Substitutions in a minibinder against a MIP18 family-like protein

The target is a bacterial MIP18 family-like domain-containing protein: MEKREILEILKRVYDPDYVDQSIVDMGLVSEEDITIKDQEIQIAYGLTAPMCPFSAAIGLMIQYAIEKKLGLPVTVRLKEEHRQAGVMEEVLKDPQKCQELISKLHEFGIMERCVRL

The starting minibinder is: NRYGFLADDLIHVLRNVRDPRRAYNLLSDLKFYVEMFLRDQEDPDSEDARELREIKRRYDEALERLRRQ

Co-folded model of the target and the binder:
């Protein structure tokens, strides 16, 4: 499994506000942001604007897409240049908060519209 | 301040998003985080808890104004 294969999956993930460009097309994640070690995948991602309401949701959509396609564990984090990165790290590390957000993404159809595998 | 980005986001939406329906939807989505973080506060009298309640009050006020439009 190579970073290029992961990047091709991420080309099928979209920001809910930018329906015509994937997160890869928008430059929010690139090959250099992907680390593969012992079948464990780590991905750092960015946001298009300081006030992105989908800060953790994009990370969860990345995780969902890769786990669904490859069945491998994925750790996601918001890049440190974003002021909310510390708070979002706490959210992304908390399984109950992640499940709450994942459930909301499914309830409103966002996961299905934005993860187009 | 740790949660200040949420207050800054509120101001940004109100200044820059011209469509009131779009602004309403964005603020509703951001308010979800405000409420989640407020539920996480173990001490309701902490500085963080008070800040989050004030932020929530401001979100609720803005959402009400937008709904009337």
């Amino acid at each position: 499994m190579e970073k290029r294969e992961i990047l091709e999956i991420l080309k099928r993930v979209y920001d809910p506000d930018y329906v015509d460009q994937s997160i890869v097309d928008m430059g929010l994640v690139s090959e250099e942001d992907i680390t593969i070690k012992d079948q464990e995948i780590q991905i750092a991602y960015g946001l298009t604007a300081p006030m992105c309401p989908f800060s953790a949701a994009i990370g969860l959509m990345i995780q969902y897409a890769i786990e669904k396609k490859l069945g491998l564990p994925v750790t996601v984090r918001l890049k440190e240049e974003h002021r909310q990165a510390g708070v979002m790290e706490e959210v992304l590390k908390d399984p109950q908060k992640c499940q709450e957000l994942i459930s909301k993404l499914h309830e409103f159809g966002i996961m299905e519209r934005c993860v187009r595998l | 301040n740790r949660y200040g980005f949420l207050a800054d986001d509120l101001i940004h939406v109100l200044r820059n998003v011209r469509d009131p329906r779009r602004a309403y939807n964005l603020l509703s989505d951001l308010k979800f985080y405000v409420e989640m973080f407020l539920r996480d506060q173990e001490d309701p009298d902490s500085e963080d808890a008070r800040e989050l309640r004030e932020i929530k009050r401001r979100y609720d006020e803005a959402l009400e104004r937008l709904r009337r439009q």

All structures and outcomes here are computed predictions, not measurements, and real binding may differ.

Judged against the starting design, our first reference, F5E+D8Y has a looser predicted hold on the target. In binder helix 1, F5 lies against target R83, Q84 and V87, while D8 forms a salt bridge with R83. The candidate cannot be placed reliably, but losing either the ring or the charge pair could explain the drop.

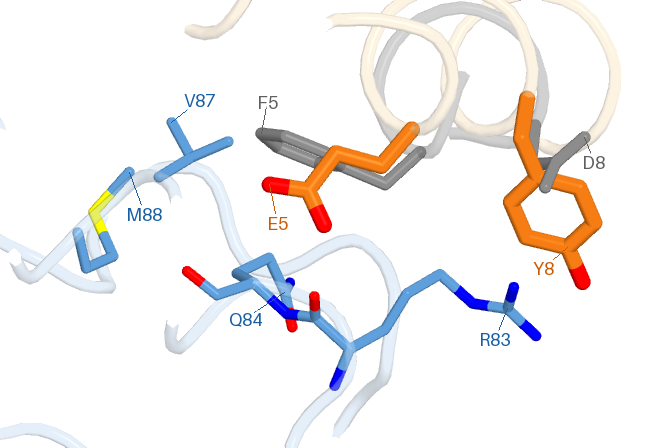
F5E+D8Y near target R83, Q84 and V87, with old side chains gray, new ones orange and target residues blue. Dashes in these pictures mark polar contacts in a single prediction; the text goes by what most predictions agree on, which may be fewer bonds.

Y33N+M36H is predicted to reduce affinity sharply compared with the reference. In binder helix 2, Y33 hydrogen-bonds to the backbone of target P53 and A56 and touches M88, while binder M36 sits among target V91, K97 and L101. No dependable pose emerges. Asparagine may be too short, or histidine too polar, for this largely hydrophobic surface.

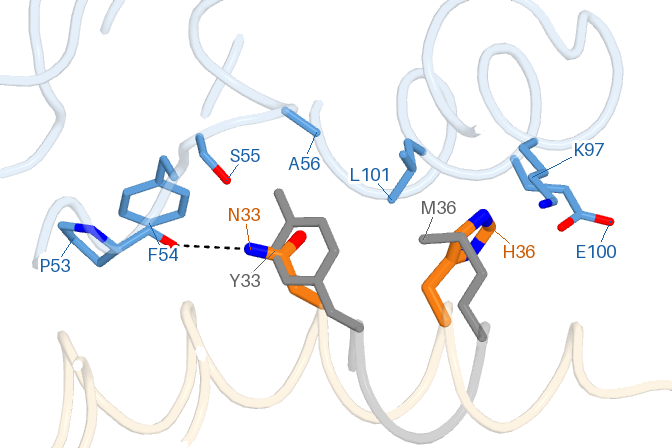
Y33N+M36H near target P53, A56, K97 and L101.

For H12I+M36Y, the prediction is much weaker binding. Binder H12 originally rests on target M51, and the candidate's own contacts are uncertain. A rigid ring may fit poorly where the binder's flexible M36 meets target V91 and L101, although neither replacement of that methionine comes alone.

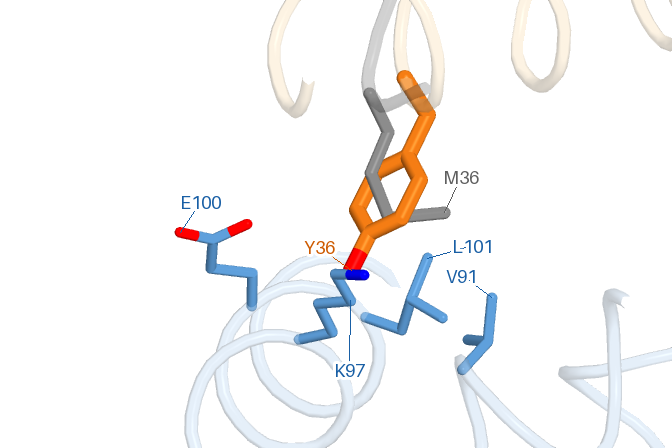
M36Y beside target V91, K97, E100 and L101.

In this model, F32H+F37A appears to leave the binder worse at binding. Binder F32 covers target E100, L101 and K104, and binder F37 covers target V87 and V91. Reduced hydrophobic burial is a plausible cause, but the pose is unresolved and the two effects cannot be separated here.

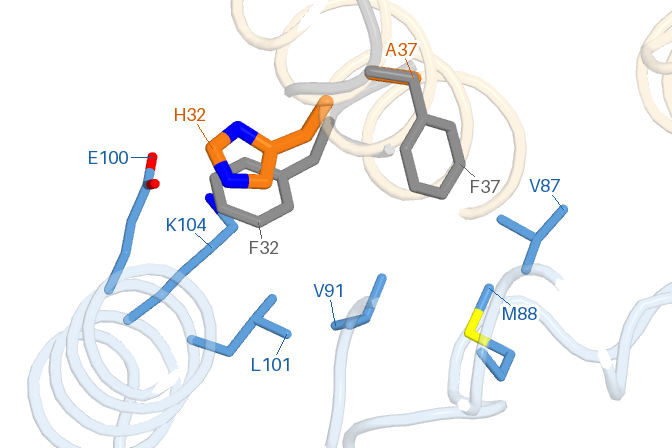
F32H+F37A laid onto the earlier design's pose, near target V87, V91, L101 and K104.

With Y3L, predicted binding falls steeply. Binder Y3 leans on target V87, and with leucine there the model finds no convincing arrangement. Since leucine is also hydrophobic, the site seems to need something more particular, perhaps the reach or flat face of the ring.

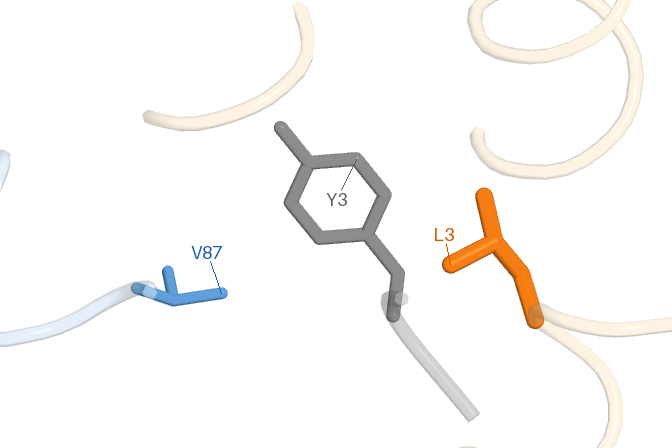
Y3L laid onto the earlier design's pose, beside target V87.

Modelled binding under N1S+L6W is greatly improved. Neither original residue has a steady target contact, nor does the new S1, but binder W6 reaches target V87. Elsewhere, binder D29 gains a salt bridge to target K104 and binder F37 adds contacts with target E90 and K97, while binder Y33 loses its hydrogen bond to target A56. The broad indole probably helps bury the valine, though it is not tested alone. This candidate becomes the reference.

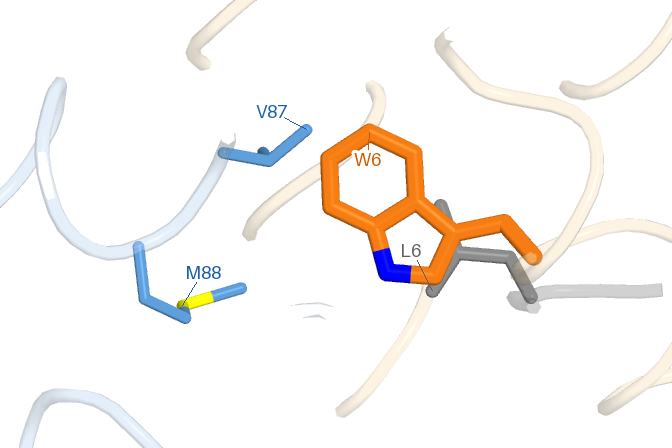
L6W beside target V87 and M88.

Against the new reference, Y3M+R39Q is predicted to hold the target far more loosely. It removes the binder's Y3 ring from target V87, along with the charge that pairs binder R39 with target E100, and yields no trustworthy pose. Given Y3L, losing the tyrosine may be enough, so the salt bridge's worth remains unclear.

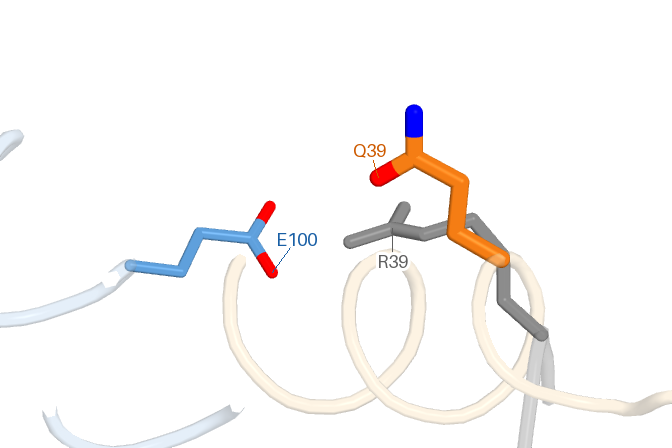
R39Q beside target E100.

F37N is expected to reduce affinity greatly. In the reference, binder F37 touches target V87, E90, V91 and K97. The candidate's placement is uncertain, but this lone substitution ties the loss to position 37. A small polar amide presumably cannot cover the two valines as a phenyl ring does.

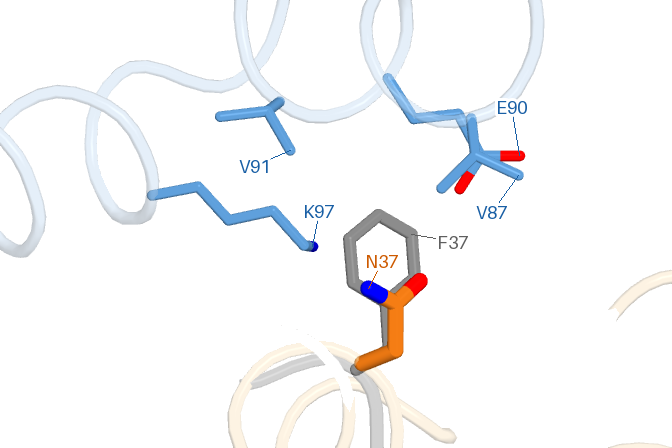
F37N laid onto the earlier design's pose, near target V87, E90, V91 and K97.

For L26H, the prediction is stronger binding. Binder L26 touches target P53. Histidine keeps that contact, reaches target M51 and hydrogen-bonds to its backbone, suggesting that a polar ring suits this loop. Binder Y33 also regains its bond to target A56, while binder F5 loses a backbone hydrogen bond to target R83. L26H is carried forward into the reference.

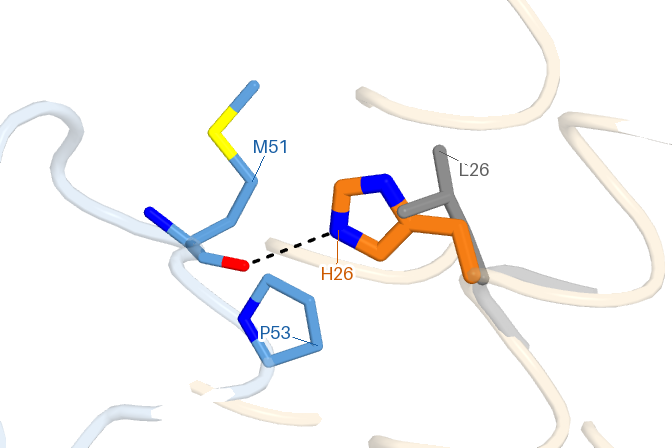
L26H beside target M51 and P53.

In this model, R2A+F5H+H12D leaves the binder far worse at binding. Alanine cannot keep binder R2's salt bridge with target E90, histidine makes the F5 site by target V87 more polar, and aspartate puts a charge where binder H12 meets target M51. Any of these could contribute, and there is no reliable structure to inspect.

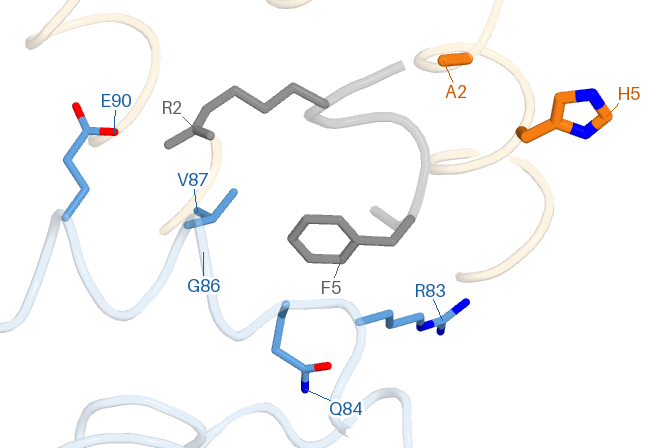
R2A+F5H laid onto the earlier design's pose, near target R83, Q84, V87 and E90.

With D29F+F32H+E61A, predicted binding goes up. Binder D29 gives up target P53 and the salt bridge to K104, and F29 instead nestles among target A56, L101, K104, L105 and I110. Binder H32 loses the old ring's contact with target L101 but stays against E100 and K104, adding a hydrogen bond to E100. Binder position 61, in helix 3, has no steady contact either way.

The pose shifts too: binder D9, H12 and V13 now meet target P53, and binder H26 loses its bond to target M51. Filling a hydrophobic hollow with F29 seems the likeliest benefit, though no candidate isolates it. All three substitutions enter the reference. Their success also suggests that F37A was the main liability in F32H+F37A.

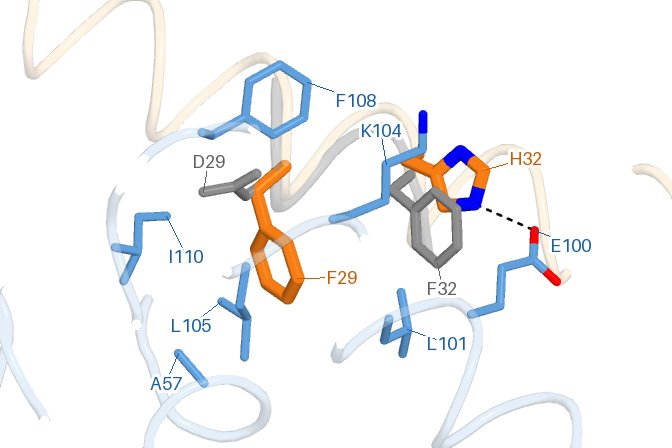
D29F+F32H near target E100, L101, K104, L105 and I110, with the old binder laid onto the new pose.

Computed binding under G4A+F37A is severely impaired. Binder G4 only grazes target R83, and A4 has no steady contact. Binder A37 loses the ring's contacts with target V87, E90 and V91, while binder D9 and H12 slip from target P53 back to M51. The result agrees with F37N, although G4A may share the blame.

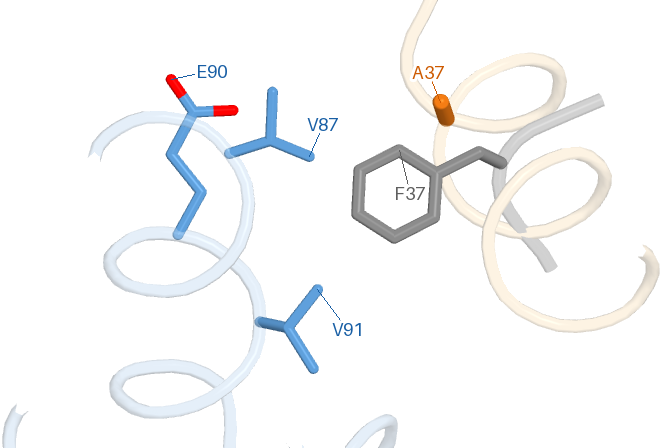
F37A beside target V87, E90 and V91.

Judged against the reference, V17N+L30Y+D40Q has a much looser predicted grip. Binder L30 only brushes target P53, whereas Y30 hydrogen-bonds to its backbone and lies against both P53 and F54. However, binder Q40 loses the salt bridge to target K97, and the binder's loop residue 17 loses a faint contact with target D17. The lost charge pair may outweigh the gains, or tyrosine may crowd the site; the contacts do not settle it.

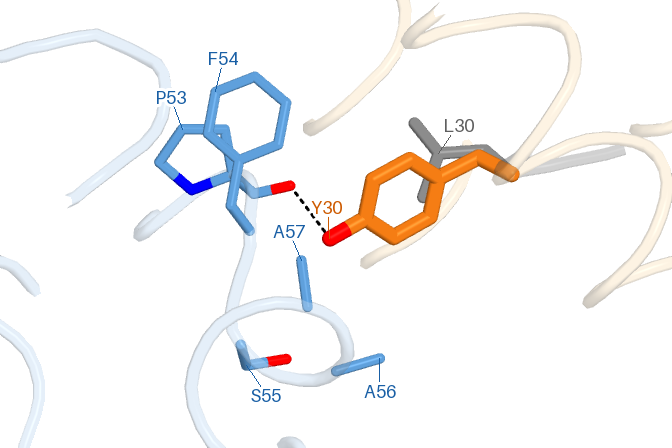
L30Y beside target P53, F54 and A56.

R2P+N25A+D45N is predicted to leave affinity about the same. Binder P2 loses the salt bridge to target E90 and only skims V87. Binder A25 loses a hydrogen bond to the backbone of target F108, and binder position 45 has no steady contact before or after. The lost polar interactions may be worth little because water competes for them, or a new contact between binder H26 and target P16 may compensate. The reference stays.

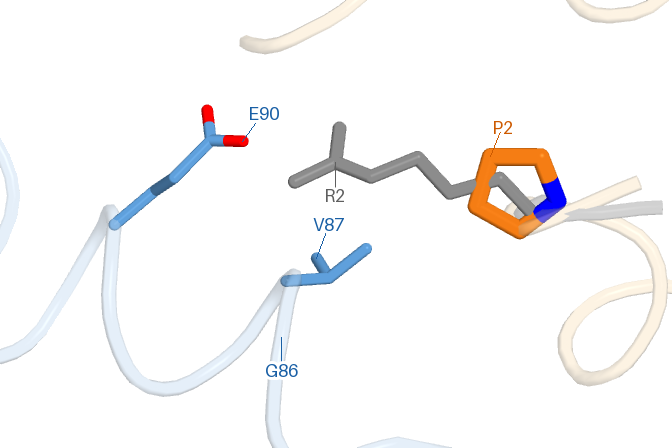
R2P beside target G86, V87 and E90.

For N25A alone, the prediction is essentially unchanged binding. The hydrogen bond to target F108 again disappears, leaving alanine in glancing contact with F108 and I110, while binder F29 picks up contact with F108. That bond appears dispensable, but removing it brings no clear gain and the substitution is not kept.

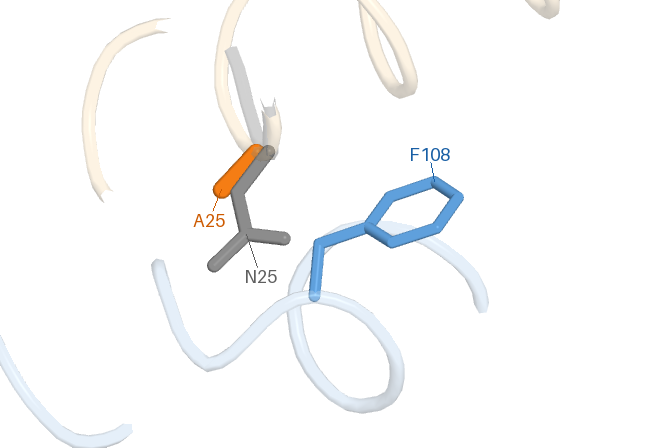
N25A beside target F108.

In this model, F5I+D9E+L30V makes for a far poorer binder. Binder I5 keeps target R83 and Q84 but no longer reaches V87. Binder E9 and H12 move from target P53 to M51, and binder V13 loses P53, although V30, H26 and Y33 now engage it. Uncovering the valine and disturbing helix 1 are plausible costs, but neither can be assigned the whole loss.

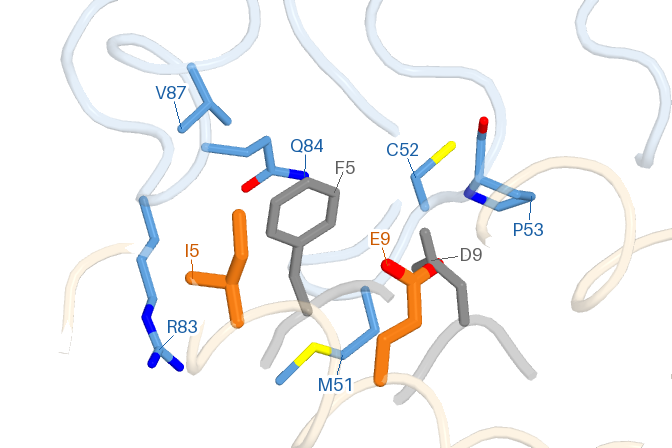
F5I+D9E near target M51, P53, R83, Q84 and V87.

The best design overall carries N1S+L6W+L26H+D29F+F32H+E61A and is predicted to bind far better than the start: SRYGFWADDLIHVLRNVRDPRRAYNHLSFLKHYVEMFLRDQEDPDSEDARELREIKRRYDAALERLRRQ

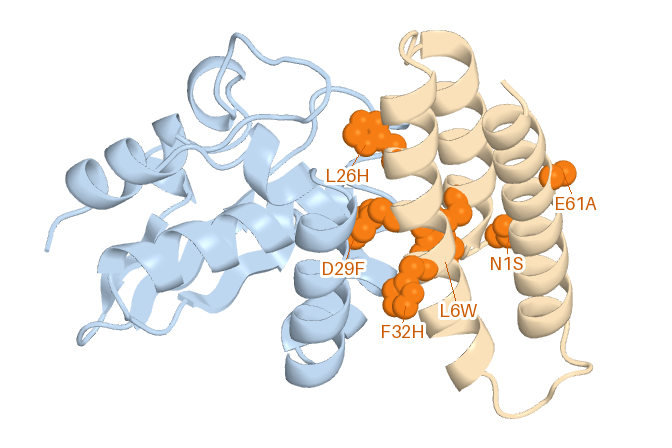
The final complex, with the target pale blue, the binder pale orange and side chains that differ from the start as orange spheres.

The predictions favor a binder that covers two hydrophobic patches with aromatic side chains. Around target V87 and V91, these are binder Y3, F5, W6, Y33 and F37, with single substitutions giving the clearest evidence for Y3 and F37. At target A56, L101, L105 and I110, the favored design uses F29, with flexible M36 alongside against L101. Histidine is favored over leucine at binder position 26, where it finally rests on target F54 and I110.

Around those patches, the favored design keeps polar partners: binder D8 for target R83, binder H32 and R39 for target E100, and binder D40 for target K97, though none is tested alone. Binder R2 and N25 appear replaceable. The predictions argue against small or polar residues at binder position 37, against losing the ring at 3 and, less directly, against replacing F5, Y33 or M36. They also discourage accepting a candidate merely because it gains a hydrogen bond, since what it gives up elsewhere can matter more.